The target is glutathione peroxidase from leotiomyceta.

Target sequence: MASATSFYDFKPLDKRGQPFPLDSLKGKVVLVVNTASKCGFTPQFAGLESLYKDTRAAYGDDFVILGFPCNQFGNQDPGSNDTIQEFCQLNYGVSFPVLGKIDVNGEEAAPVFEWLKKEMPGLMGLKRVKWNFEKFLVGRDGTVKGRWASTTKPESLKEVVEKELTGGKA

Starting minibinder sequence: MSPEKRRKYREMLERFGAEYVEEYARMTPEQRRLAAEYLNAIYFQAAFGVGDSEEYQRDYQAALELTAEFFERKARELAQ

The predicted pose of the binder on its target:
């Protein structure tokens, strides 16, 4: 359905299959990442956690990272939601929300990811999510402010995240 | 690059790279070079991780050649 007009219209499922209404995040800066537990980029969980902790130390609960496990890229996240959550916590100390496993491309893609891709097409018009650990930044007003490929280290996003948190007022 | 790594990487290109062939075919030669470098960085690191050894760098360069060959071949096939 192409009628969604806002990030806050979506209610993706959490790890227990219950709705996680995104309108609970109104006014916050949100980094959305599709993740995997068996990928060459999986060590980025450590950088995501560092970014999360450091930013929340300065800005409180105004910054959120949402991890969405995805198995579409080489079957790199095949486990149950409980297994995925345990992996993230035990191996990388992840403290940000990791939600229910989804598809990000194709007919069964989660509606929030269809919206993200439409709002921020990739490099050279390559709209589809290309691999695990793509990042979308949603500003306080619910609009997509940036999109970065799997190869972008989470730590490098600190300045752009802080810019959105402060409205440019460093 | 070992025959096994080469086979794995070619399979990855066929499964995931094929989706971008139409866009690639419409690109200028400079855009094509950049797209191949961009997709190679993603796919190689997804499959084999990040490293800095001489063997890693040789494999990365070999993979880039495979990536460029794949997309150029597919673009020629579309032009038929």
């Amino acid at each position: 359905m192409a009628s969604a007009t806002s990030f806050y219209d979506f209610k993706p499922l959490d790890k227990r299959g219950q709705p996680f209404p995104l309108d609970s995040l109104k006014g916050k800066v949100v980094l959305v990442v599709n993740t995997a537990s068996k990928c060459g980029f999986t060590p980025q969980f450590a950088g995501l956690e560092s970014l999360y902790k450091d930013t929340r130390a300065a800005y409180g609960d105004d910054f959120v990272i949402l991890g969405f496990p995805c198995n579409q890229f080489g079957n790199q996240d095949p486990g149950s939601n409980d297994t995925i959550q345990e992996f993230c916590q035990l191996n990388y100390g992840v403290s940000f929300p990791v939600l229910g496993k989804i598809d990000v491309n194709g007919e069964e893609a989660a509606p929030v990811f269809e919206w993200l891709k439409k709002e921020m097409p990739g490099l050279m018009g390559l709209k589809r999510v290309k691999w695990n650990f793509e990042k979308f930044l949603v500003g306080r007003d619910g609009t997509v402010k940036g999109r970065w490929a799997s190869t972008t280290k989470p730590e490098s996003l600190k300045e752009v995240v802080e810019k959105e948190l402060t409205g440019g007022k460093a | 690059m070992s025959p096994e790594k080469r086979r794995k990487y070619r399979e990855m290109l066929e499964r995931f790279g094929a989706e971008y062939v139409e866009e690639y075919a419409r690109m200028t030669p400079e855009q094509r070079r950049l797209a191949a470098e961009y997709l190679n960085a993603i796919y190689f690191q997804a499959a084999f991780g990040v490293g800095d050894s001489e063997e890693y760098q040789r494999d990365y360069q070999a993979a880039l050649e495979l990536t460029a060959e794949f997309f150029e071949r597919k673009a020629r096939e579309l032009a038929q």

The structures and effects on binding described here are a model's computed best guesses, and none has been measured.

I'd call I42V a predicted loser for binding the target. In the starting design, I42 sits on the binder's second helix and rests against the target's K130 and W131. With valine there, the model finds no reliable way to place the binder. Valine keeps isoleucine's branched shape but is one carbon shorter, which suggests that this site needs a close fit. The starting design remains the current lead.

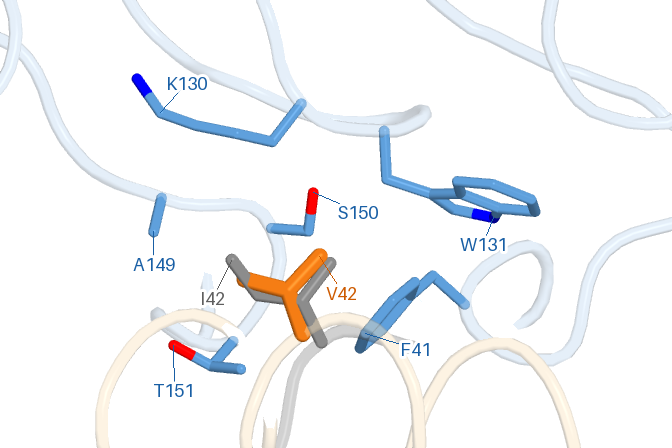
I42V near the target's K130 and W131, with the old side chain in gray, the new one in orange and target residues in blue. The close-ups each come from a single predicted structure, whose polar contacts are dashed; the description keeps to bonds found in a majority of the models.

For Y20F+Y43A, predicted affinity is lower than that of the current lead. Y20, on the binder's first helix, lies against the target's L126, R128 and K130, while Y43, on the second, touches the target's W131. One substitution removes a hydroxyl group and the other a whole aromatic ring, and the resulting complex is too uncertain to interpret. Lost packing on W131 is a plausible cause, but the two effects cannot be separated. Neither substitution is kept.

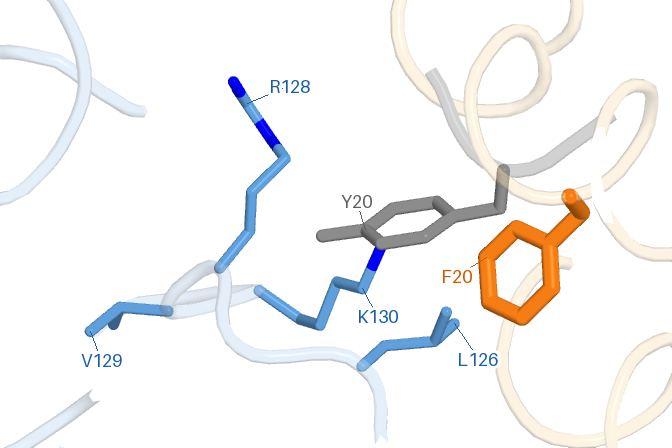
Y20F beside the target's L126, R128 and K130.

Once E19K is made, the binder is expected to grip the target more loosely than the current lead does. E19, on the first helix, forms a salt bridge with the target's R128. Lysine reverses the charge, and the binder no longer settles into a dependable position. The likely trouble is repulsion between two positive side chains, so E19 stays.

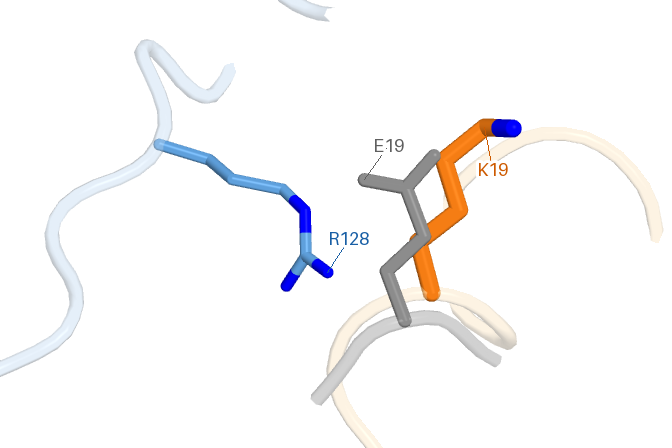
E19K and the target's R128.

What A35V produces, according to the prediction, is tighter binding. A35, on the second helix, touches the target's M124. Valine keeps that contact, and the binder's nearby Q31 now reaches M124 too. Methionine is flexible and nonpolar, so a somewhat larger hydrophobic neighbor probably gives it more surface to settle against. This design becomes the current lead.

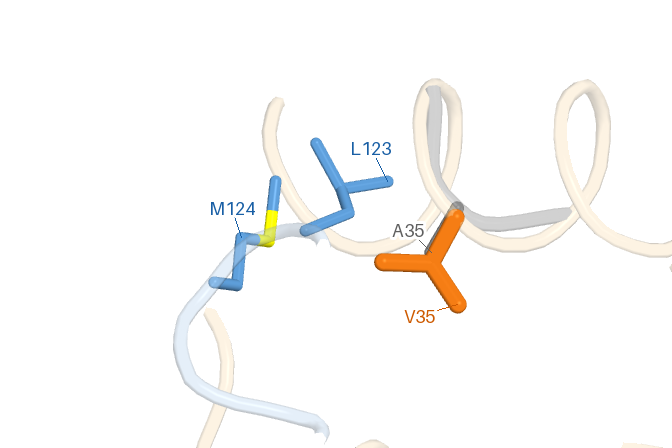
A35V next to the target's L123 and M124.

As a variant of the current lead, Y38H is modelled as a stronger binder. The second helix's Y38 contacts the target's L123, K130 and A149. Histidine retains L123 and K130 but no longer reaches A149. A smaller, more polar ring may sit more comfortably here, although the contacts alone do not explain the gain. Y38H is carried forward along with A35V.

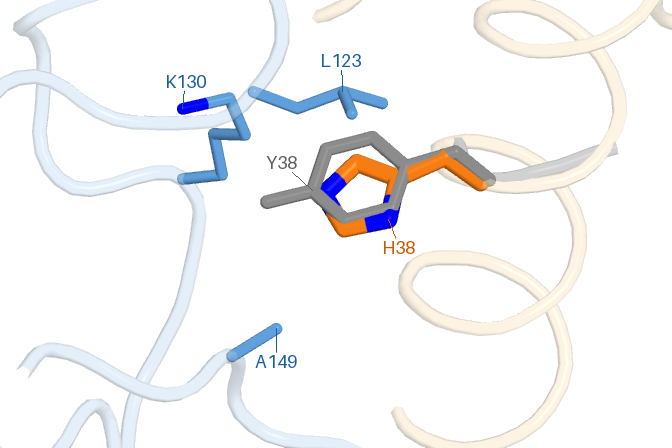
Y38H among the target's L123, K130 and A149.

Flagging F16L: in the prediction, probably far looser than the current lead. On the first helix, F16 spans the target's F73, G74 and W131, whereas leucine touches only W131. Elsewhere, the binder's M27 loses contact with the target's L126. Leucine is hydrophobic too, so what seems to matter is the reach and flat face of a ring that can meet aromatic residues on separate target loops. F16 is retained.

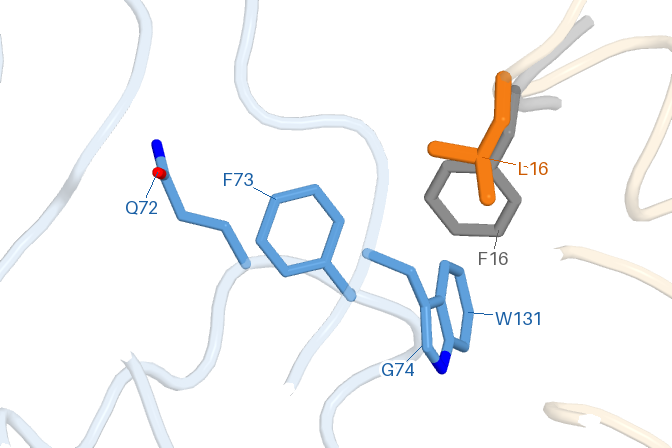
F16L with the target's F73, G74 and W131.

I'd rate L34W a loser in predicted binding. In the current lead, L34 on the second helix leans on the target's M124, but tryptophan meets L123 instead. The binder's V35 also comes away from the target's L126, and its H38 from the target's K130. The bulky double ring appears to shift this stretch of helix, at the expense of its neighbors. The substitution is dropped.

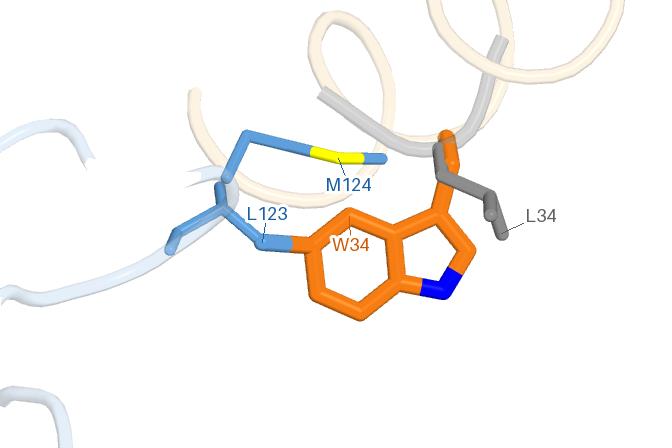
L34W beside the target's L123 and M124.

With I42T+Y43Q, computed affinity falls far below that of the current lead. These adjacent residues on the second helix both cover the target's W131, and I42 also touches the target's K130. After the change, no trustworthy complex emerges. Threonine and glutamine are smaller and more polar than the residues they replace, so they are presumably poor cover for a tryptophan ring. Their separate shares of the loss are unknown, and both are discarded.

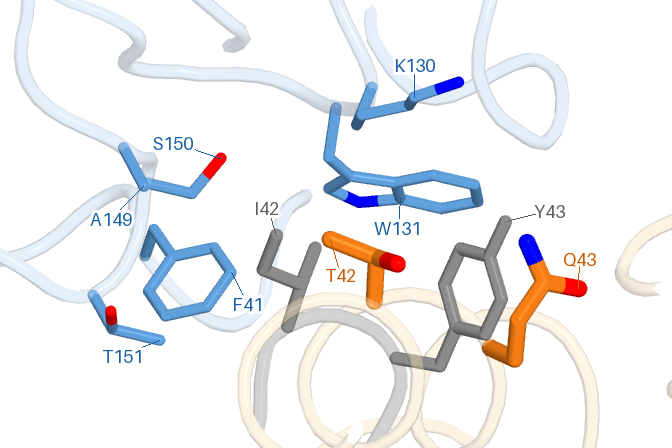
I42T+Y43Q near the target's K130 and W131.

Once R15F+L34W is in place, the binder is predicted to hold the target far more loosely than the current lead does. R15, on the first helix, only grazes the target's G74, and phenylalanine finds no lasting partner. W34 touches the target's L123 as well as M124 this time, yet V35 and H38 again lose L126 and K130, and the binder's M27 also slips off L126. The pair fares worse than L34W alone, so R15F seems to add a cost that its faint contact does little to explain. The current lead stands.

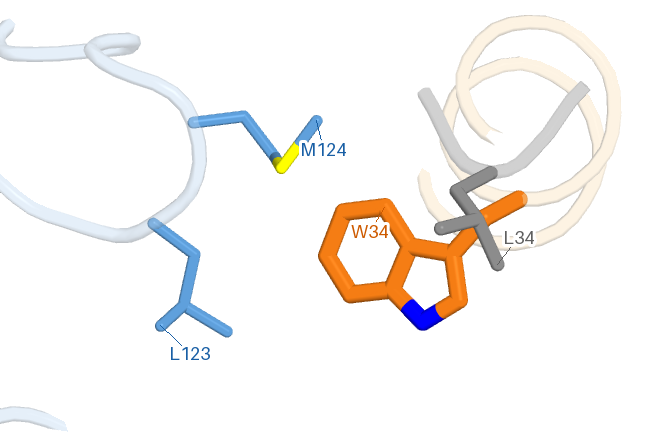
L34W, from R15F+L34W, with the target's L123 and M124.

What E19Q produces in the model is essentially unaltered binding. In the current lead, E19 makes both a salt bridge and a backbone hydrogen bond with the target's R128. Glutamine keeps the backbone bond and replaces the salt bridge with an ordinary hydrogen bond, while the binder's Y20 loses touch with the target's K130. Taken with E19K, this suggests that avoiding a positive charge here matters more than supplying a negative one. With no clear gain, E19Q is not adopted.

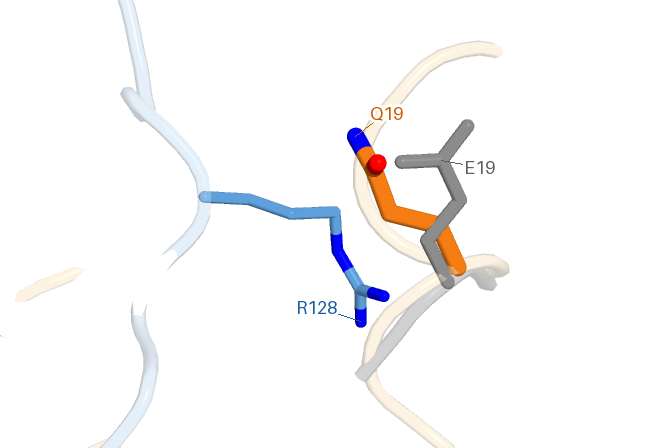
E19Q facing the target's R128.

As a variant of the current lead, I42M is predicted to be a much weaker binder. The isoleucine that fits against the target's K130 and W131 gives way to a longer, unbranched chain, and the model cannot place the binder with any assurance. Since valine and methionine are both nonpolar and both lose ground, hydrophobicity alone is evidently insufficient. The site seems to favor isoleucine's particular size and shape, and I42 stays.

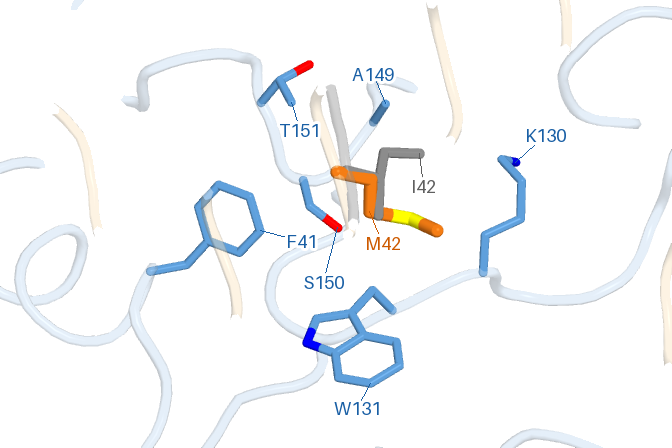
I42M near the target's K130, W131 and A149.

Flagging E23H: probably looser than the current lead, as computed. Glutamate and histidine both touch the target's L126 from this spot on the first helix, so the differences lie nearby. The binder's E19 loses its backbone hydrogen bond to the target's R128, Y20 stops touching R128, and M27 leaves L126. The stiffer ring may nudge the helix away from this target loop. E23 is kept.

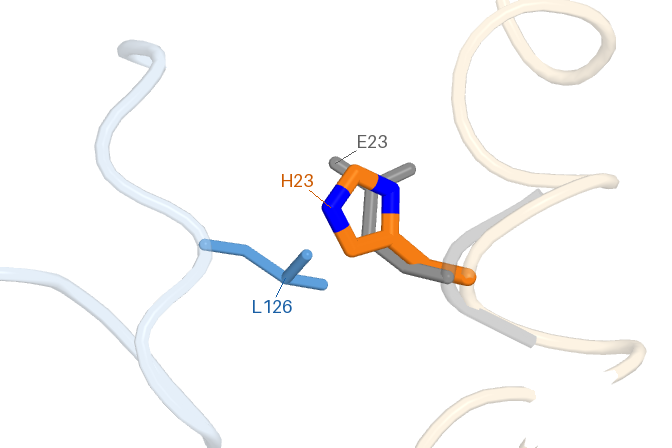
E23H against the target's L126.

I'd call L34M neutral for predicted binding. Methionine rests on the target's M124 just as leucine does. Unlike tryptophan, it is close to leucine in volume and can bend, which probably lets it fill the same place without disturbing the second helix. The current lead keeps L34.

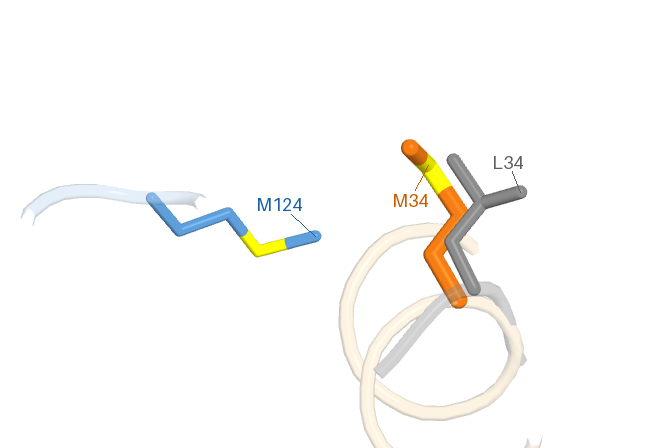
L34M alongside the target's M124.

For L34A+A46L, expected affinity is far lower than the current lead's. A34 still touches the target's M124 and adds L123. Farther along the second helix, A46 nestles against the target's F41 and W131 and makes a backbone-to-backbone hydrogen bond with the target's G40. Leucine touches all of these residues but loses the bond. The binder's E30 and I42 pick up the target's M124 and F41 respectively, yet its first helix suffers: M12 leaves W131, F16 leaves F73, and E19 loses its backbone bond to R128. A larger residue at 46 may wedge the backbones apart, though L34A could also contribute. Neither is carried forward.

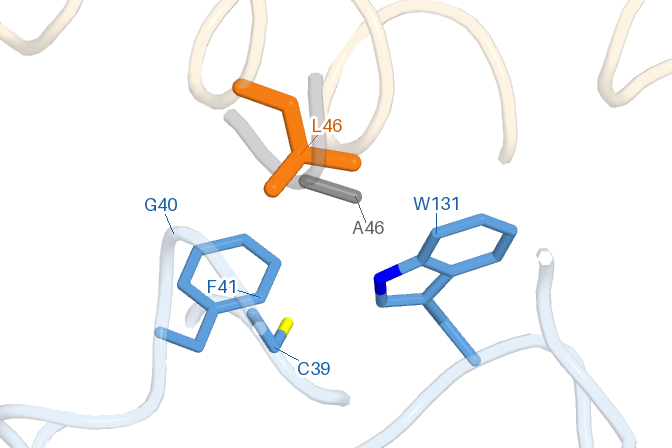
A46L, from L34A+A46L, with the target's G40, F41 and W131.

Once E19Y+Y20E is made, the binder is expected to grip the target more tightly than the current lead does. The two neighbors on the first helix trade side chains. Y19 lies against the target's R128 in place of the earlier salt bridge and backbone hydrogen bond. E20 keeps only K130 of the old tyrosine's target partners, giving up L126 and R128, and the binder's H38 loses K130. An aromatic ring can pair well with arginine, and glutamate may benefit from lysine's positive charge, although no salt bridge is seen. The gain belongs to the pair, which becomes part of the current lead.

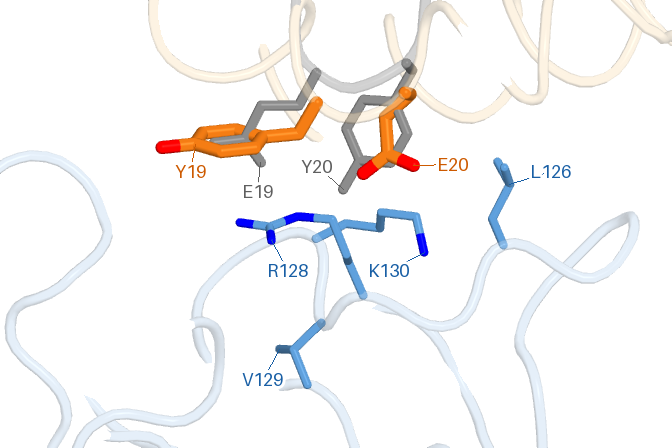
E19Y+Y20E with the target's L126, R128 and K130.

What M12I+R26K produces is, by prediction, tighter binding. Both positions lie on the first helix. Isoleucine takes over methionine's contact with the target's W131, while neither arginine nor lysine at 26 engages the target consistently. A less flexible hydrophobic side chain may sit more firmly on the tryptophan, but the contacts do not show why the design improves, and neither substitution is tested alone. Both are kept.

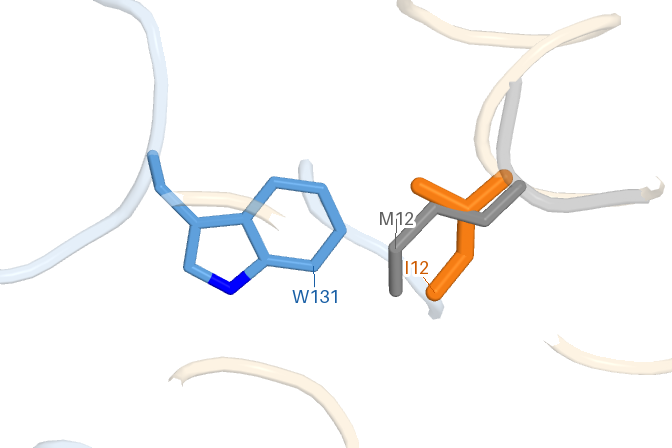
M12I, from M12I+R26K, against the target's W131.

The best design overall carries M12I+E19Y+Y20E+R26K+A35V+Y38H. It is predicted to bind far better than the starting design, and the model is confident about its interface.

Final sequence: MSPEKRRKYREILERFGAYEVEEYAKMTPEQRRLVAEHLNAIYFQAAFGVGDSEEYQRDYQAALELTAEFFERKARELAQ

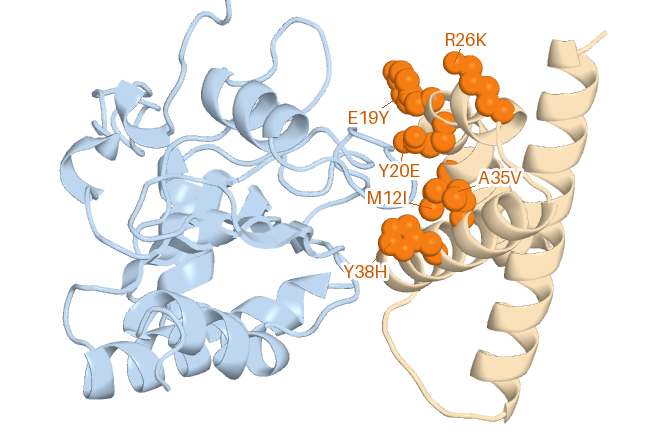
The whole final complex, with the target in pale blue, the binder in pale orange and side chains that differ from the start as orange spheres.

Against this target, whose binding site is mostly loops, the predictions favor a closely fitted, largely hydrophobic cover for W131, supplied by the binder's I12, F16, I42, Y43 and A46. Position 16 does best with an aromatic ring that also reaches the target's F73, and position 42 with isoleucine. A small residue at 46 preserves the backbone hydrogen bond to the target's G40, while the neighboring Q45 rests on the target's F41. The evidence for keeping Y43 and A46 comes only from paired substitutions.

Around the target's L123, M124 and L126, the predictions favor moderate size: leucine or methionine at binder position 34, valine at 35 and histidine at 38, supported by E23, M27 and Q31. Opposite the target's R128 and K130, they favor Y19 together with E20, with L39 also on K130, and a salt bridge appears dispensable. They argue against a positive charge at 19, leucine at 16, histidine at 23, tryptophan at 34, and shorter, longer or more polar replacements for I42.